User: Which surface of the target, a DUF2442 domain-containing protein from Cytophagales, does this nanobody cover?

Target: MHAIIDIIHIEPFKLTLKFESGEIRNVDLQKKLIEWGENPKSKFADLKEPKNFLKVKIDPEFQSLVWDNGIDLCPDFLFELGI

Starting nanobody: QVQLQESGGGLVQAGGSLRLSCAASGNISSIQAMGWYRQAPGKEREFVAGIMGAYTRAADSVKGRFTISRDNAKNTVYLQMNSLKPEDTAVYYCAAKEPFKPNKYWGQGTQVTVSS

Here is the predicted structure of the unmutated complex.
Amino acid sequence: MHAIIDIIHIEPFKLTLKFESGEIRNVDLQKKLIEWGENPKSKFADLKEPKNFLKVKIDPEFQSLVWDNGIDLCPDFLFELGI
Amino acid sequence: QVQLQESGGGLVQAGGSLRLSCAASGNISSIQAMGWYRQAPGKEREFVAGIMGAYTRAADSVKGRFTISRDNAKNTVYLQMNSLKPEDTAVYYCAAKEPFKPNKYWGQGTQVTVSS
């Protein structure tokens, strides 16, 4: 279980995340956004716009990442994707 | 549309245990996450525990005492509540979240009363 406690840095389309273990990982979402956002009607296609991607927040209940359009990414997925 | 039915509430002495259940029905393939919330009289509804796939989360006030789990075959989530305290007295609500939507479906609630 790898709950997120801080977004240390954000740029399109990369995140530096601090997990509750104290571990810090760099997560590059560019490849995933290309794959998931291939359909222009997909909510993931909206996140290819840098200003939309930058509006990420930590969900206070799940401690996951959420965007205004309702995308919610699991912390364990982000941990495994990160370096 | 998703319907949620809680059960398992009741009266228990401090230090005791209860297990709450929340059975989901309807369009259950659209559920991304489920969770438990509680509301004591005169207080705001607060998050207790949640589950998303295999990932689980519990609020700090109940961490180590309450455990959320899921039985996928029954489309049911459970809240195992151990070492209960009078301050755990509340109405407990099940909630479910669909992908790509911020709003939640809510159950009707089940009363948990912990006597000293």

Reply: It covers target F62 and the neighbouring C74 to D76, the N-terminus, and a patch formed by K43, F44 and I71. Acidic E20, E61 and D72 offer polar contacts. Both chains are numbered sequentially, without an antibody scheme. All structures and binding changes here are computed, and none is confirmed by measurement.

User: Binder Y55, in CDR2, packs against target M1, A3, F62 and C74 to D76, and hydrogen-bonds to F62's backbone. Binder F100, in CDR3, contacts K43, F44, I71 and G70's backbone. Is Y55E with F100Y predicted to bind more strongly?

Reply: No, far more weakly, with no reliable pose. Trading a ring for a negative charge near target D76 is a plausible cause, but the two mutations cannot be separated.

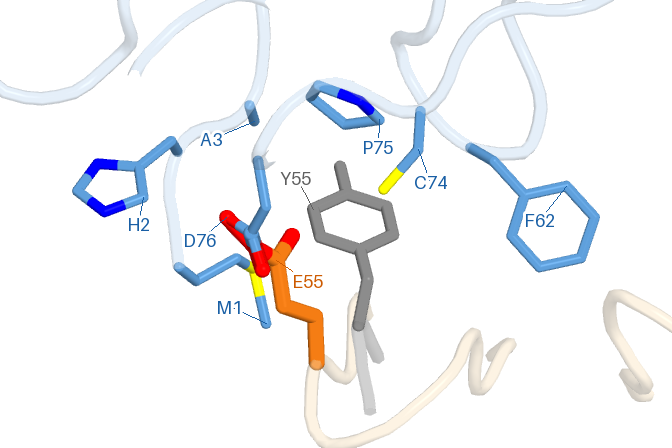
Y55E beside target F62, C74 and D76, with the old side chain gray, the new orange and the target blue. Each close-up shows one of several predicted models, with close polar atoms joined by dashes; the text counts only contacts that most of the models share.

User: Binder G50, in CDR2, only grazes target F62. Is G50R favourable when paired with Y55H at that well-packed tyrosine?

Reply: The prediction is strongly unfavourable, and the complex is unresolved. Arginine may not fit, or histidine may cover too little of the tyrosine's site.

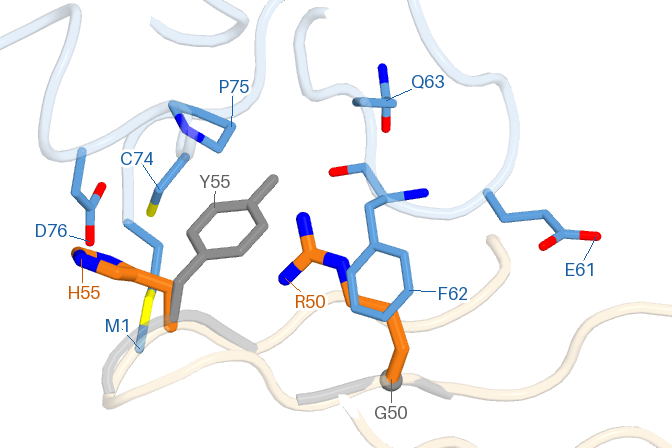
Y55H and G50R overlaid on the earlier pose, near target E61, F62 and C74.

User: Binder A33, in CDR1, rests on target F62. Is A33I better, worse or equivalent?

Reply: Equivalent, as modelled. Isoleucine also reaches target D72, and binder K97 gains a hydrogen bond to G70's backbone, but binder Q32 loses its bond to D72's backbone. These changes may cancel.

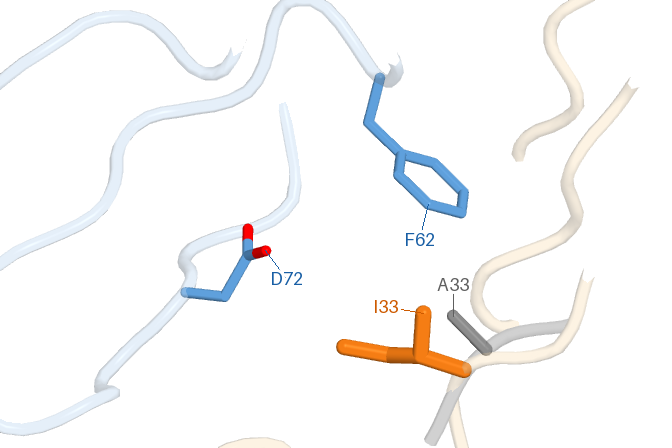
A33I with target F62 and D72.

User: Binder A54, in CDR2, brushes target M1. Would you expect A54S to loosen the hold alongside F100G, which removes the ring from K43, F44 and I71?

Reply: No, the predicted hold is about unchanged. S54 still just brushes M1, while G100 trades the packing for a backbone hydrogen bond to target K43. Binder K97 gains a bond to G70's backbone and a salt bridge with D72, perhaps compensating.

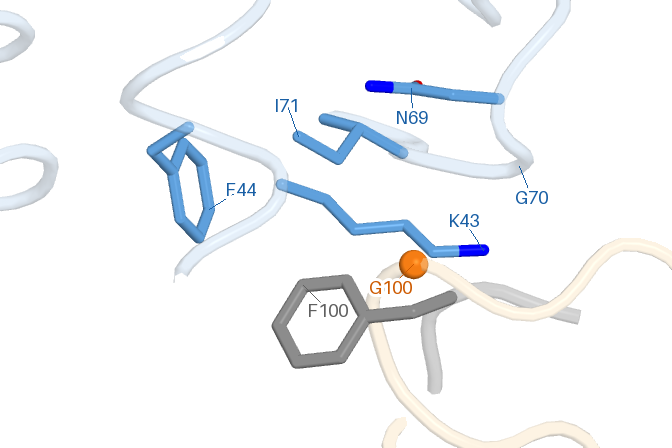
F100G near target K43, F44 and I71.

User: Does F100N alone, at that same patch, strengthen predicted binding?

Reply: No, it weakens it greatly, leaving no trustworthy pose. Since the glycine mutant holds up, losing the ring is an incomplete explanation. A polar side chain may suit this patch less than having none.

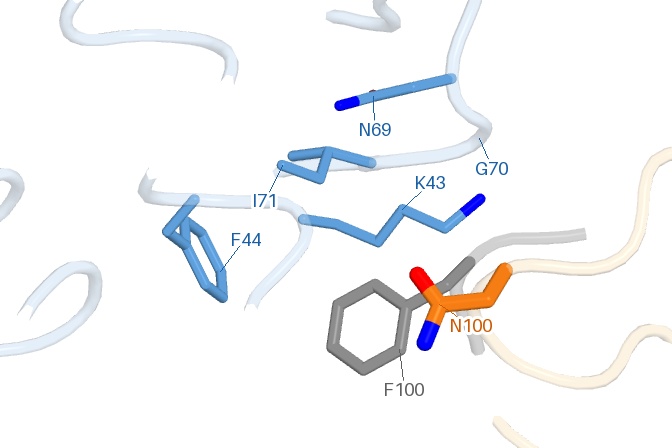
F100N overlaid on the earlier pose, near target K43, F44 and I71.

User: Is Y55L with F100G favourable, replacing the rings on target F62 and F44 respectively?

Reply: It is computed to be very unfavourable, with no dependable placement. F100G is tolerated alongside A54S, so suspicion falls on Y55L. Leucine is hydrophobic but lacks tyrosine's flat ring and hydroxyl.

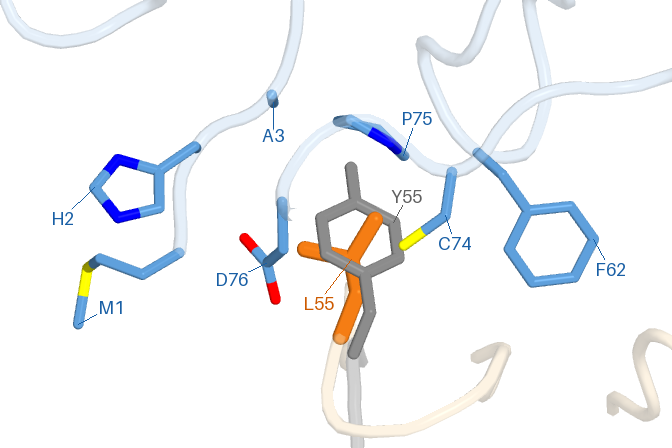
Y55L among target M1, F62, C74 and P75.

User: Binder I28 in CDR1 and P99 in CDR3 make no lasting target contact. How does I28T with P99F rate?

Reply: As a much better predicted binder, and it becomes the incumbent, the best so far. Neither new residue touches the target consistently. Binder K97 gains the G70 backbone bond, but so do mutants that show no improvement. The contacts leave the gain unexplained, and neither mutation can claim it alone.

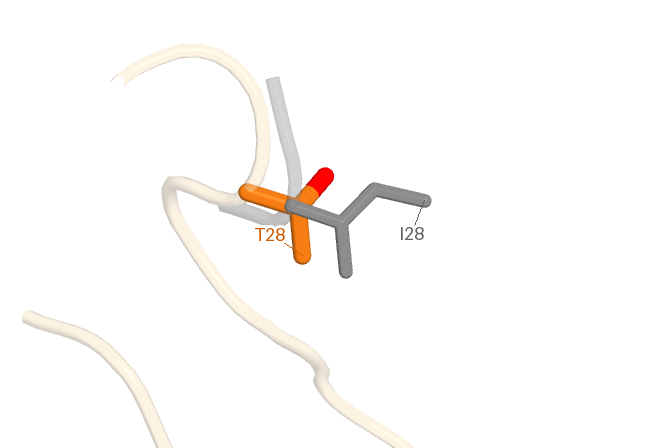
I28T, with no target residue close enough to draw.

User: Would A33S, where alanine meets target F62, loosen the incumbent's hold?

Reply: No, it is predicted to tighten it, so A33S is carried forward. Serine still packs on F62 and adds no target hydrogen bond, leaving the reason unclear.

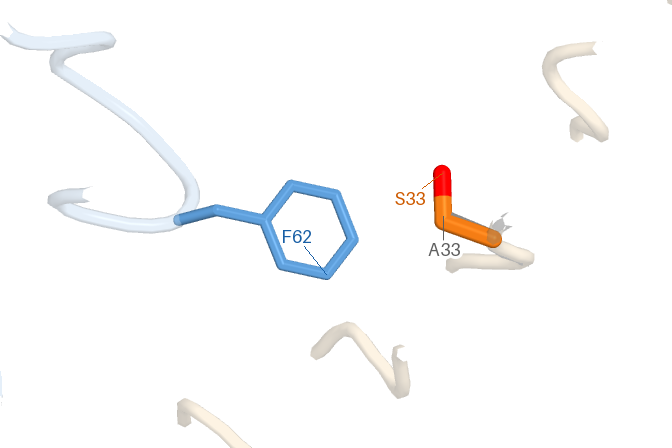
A33S beside target F62.

User: Binder Q32, in CDR1, hydrogen-bonds to target D72's backbone. Is the Q32H mutant expected to bind more strongly?

Reply: No, it appears weaker than the incumbent. Histidine keeps the bond and even adds packing against D72, so the contacts do not explain the loss. Flexible glutamine may simply fit more easily.

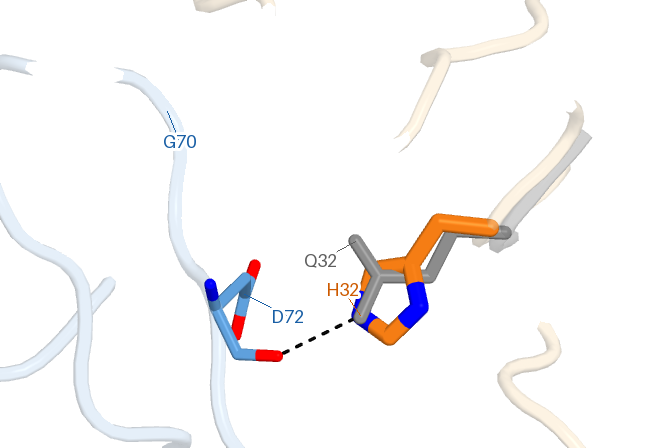
Q32H near target G70 and D72.

User: Binder S33 and Y55 both touch target F62. Is S33G with Y55R a favourable change?

Reply: It is predicted to be highly unfavourable, and no convincing pose emerges. Arginine might complement target D76, but probably cannot reproduce the ring's packing. Glycine could also unsettle CDR1.

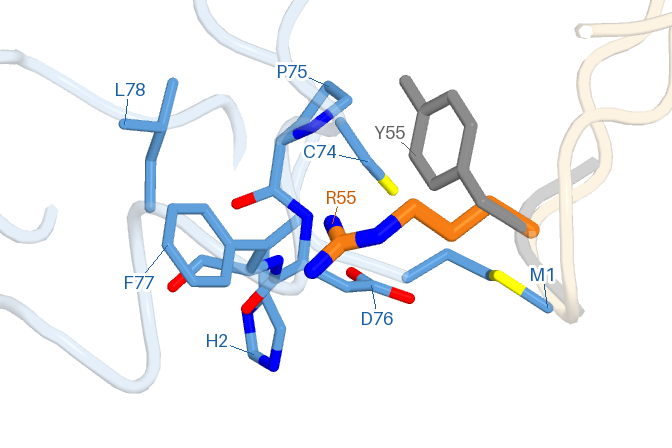
Y55R overlaid on the earlier pose, near target M1, C74 and D76.

User: How does G50E rate, at the glycine skimming target F62?

Reply: A far worse binder in the model, without a settled pose. Glutamate may crowd F62 or repel target E61. Crowding would also fit the earlier G50R mutant.

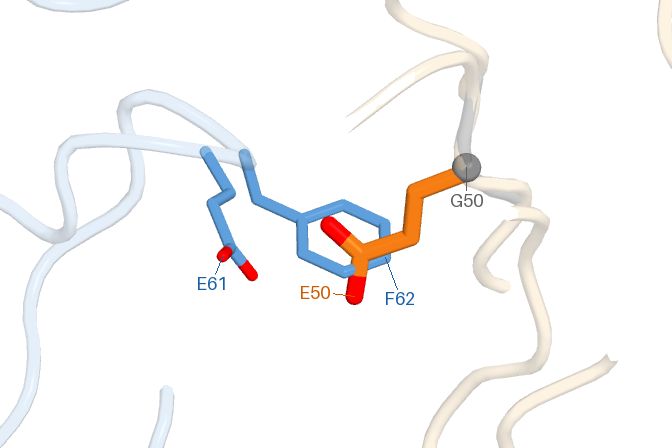
G50E overlaid on the earlier pose, beside target E61 and F62.

User: Binder K97, in CDR3, now hydrogen-bonds to target G70's backbone. Would K97E loosen the hold?

Reply: Yes, the predicted hold loosens sharply, and the pose becomes uncertain. Glutamate's side chain cannot donate that bond, and it probably repels nearby target D72.

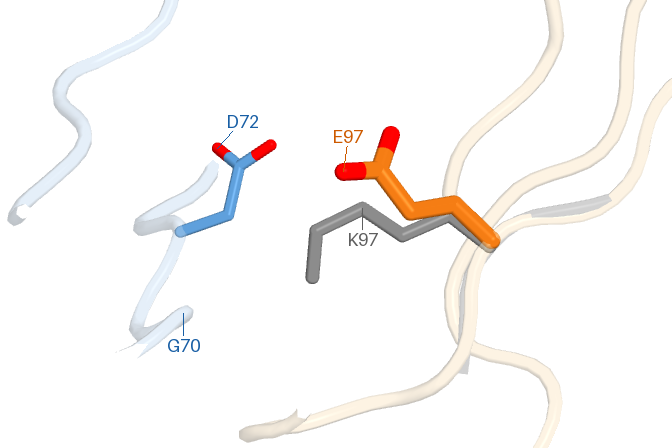
K97E overlaid on the earlier pose, near target G70 and D72.

User: Binder T56, in CDR2, grazes target M1. F100 packs on K43, F44 and I71, and its backbone now bonds to K43. Does T56V with F100T improve predicted binding?

Reply: No, it appears much weaker. V56 packs on M1, and binder F99 reaches F44. T100 keeps the K43 bond but packs only on I71. A poor fit for polar side chains here would agree with F100N, though T56V may contribute.

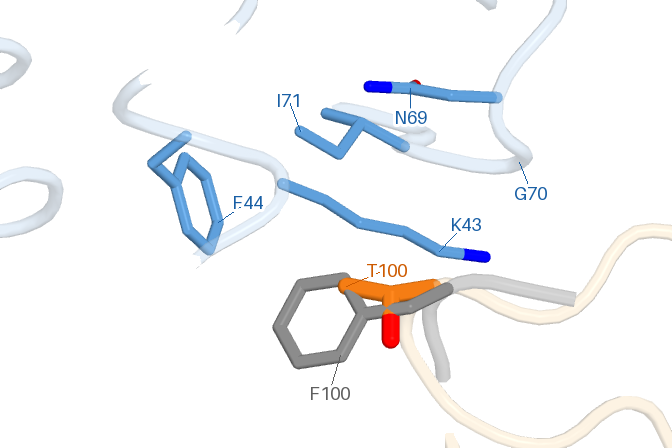
F100T near target K43, F44 and I71.

User: Binder K101, in CDR3, lightly touches target N69 and G70. Is K101E favourable?

Reply: Yes, the prediction is favourable, making this the incumbent. E101 packs against target K41. Binder K97 adds G70 packing and a D72 salt bridge, and F99 gains W36. Binder K104 loses its E61 salt bridge, while R57 and F100 stop packing on A3 and K43 respectively. A negative charge probably suits the neighbourhood of target K41 and K43, although E101 forms no salt bridge.

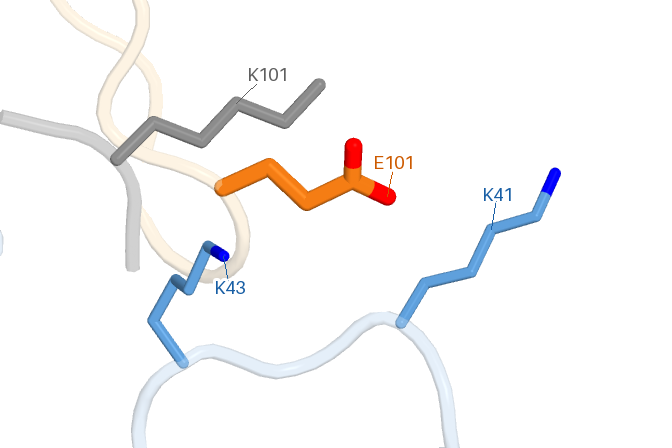
K101E near target K41 and K43, with the old binder overlaid on the new pose.

User: Binder F99 now packs on target W36, F44 and L73, and G50 still skims F62. Is G50E with F99I better, worse or equivalent?

Reply: Far worse by prediction, with no credible pose. G50E does that alone, so this says little about isoleucine at 99.

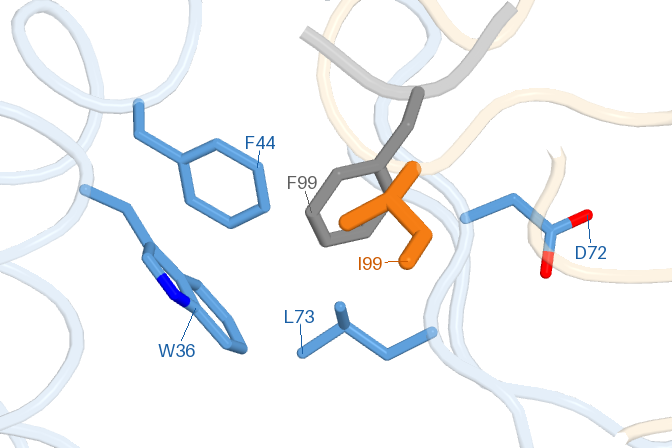
F99I among target W36, F44 and L73.

User: Would A54N, at the alanine brushing target M1, loosen the hold?

Reply: No, the expected hold is about the same. Asparagine also makes only glancing contact with M1, suggesting a tolerant edge position. The incumbent stays.

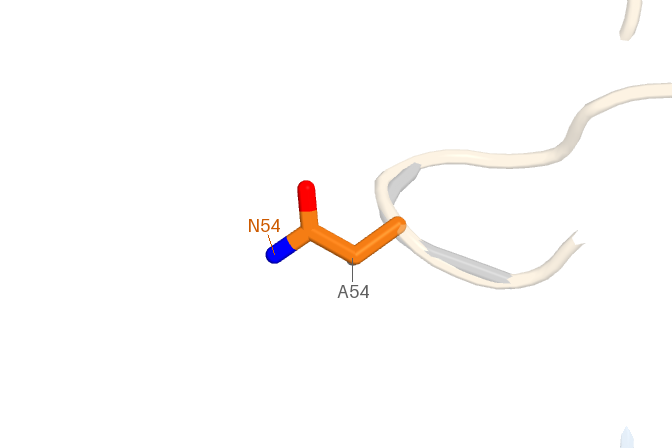
A54N, with no target residue near enough to show.

User: Which design comes out best, and what does this target want?

Reply: The best carries I28T, A33S, P99F and K101E. It is predicted to bind far better than the start, with a confidently modelled interface.

Final nanobody: QVQLQESGGGLVQAGGSLRLSCAASGNTSSIQSMGWYRQAPGKEREFVAGIMGAYTRAADSVKGRFTISRDNAKNTVYLQMNSLKPEDTAVYYCAAKEFFEPNKYWGQGTQVTVSS

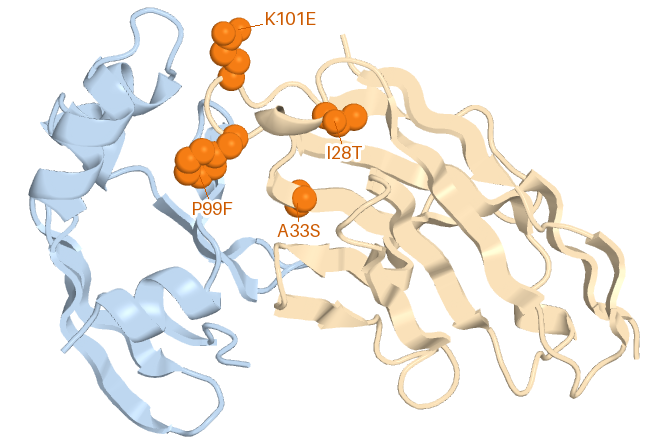
The final complex, with the target pale blue, the binder pale orange and the changed side chains as orange spheres.

The predictions favour aromatic packing on two patches. Binder Y55, supported by M52, covers target F62 and C74. Every mutant replacing that tyrosine fares far worse, although each carries a second mutation. Binder F99 and F100 share target W36 and F44.

Around these patches, the models favour lysine at binder 97 for target G70 and D72, glutamine at 32 for D72's backbone, serine at 33 against F62, and glutamate at 101 beside K41. Binder R57 pairs with target E20, and framework Y37 and F47 meet E61, though none of these three is tested. Position 54 accepts small polar residues.

The predictions argue against large charged side chains at binder 50, an acid at 97, histidine at 32, and asparagine or possibly threonine at 100.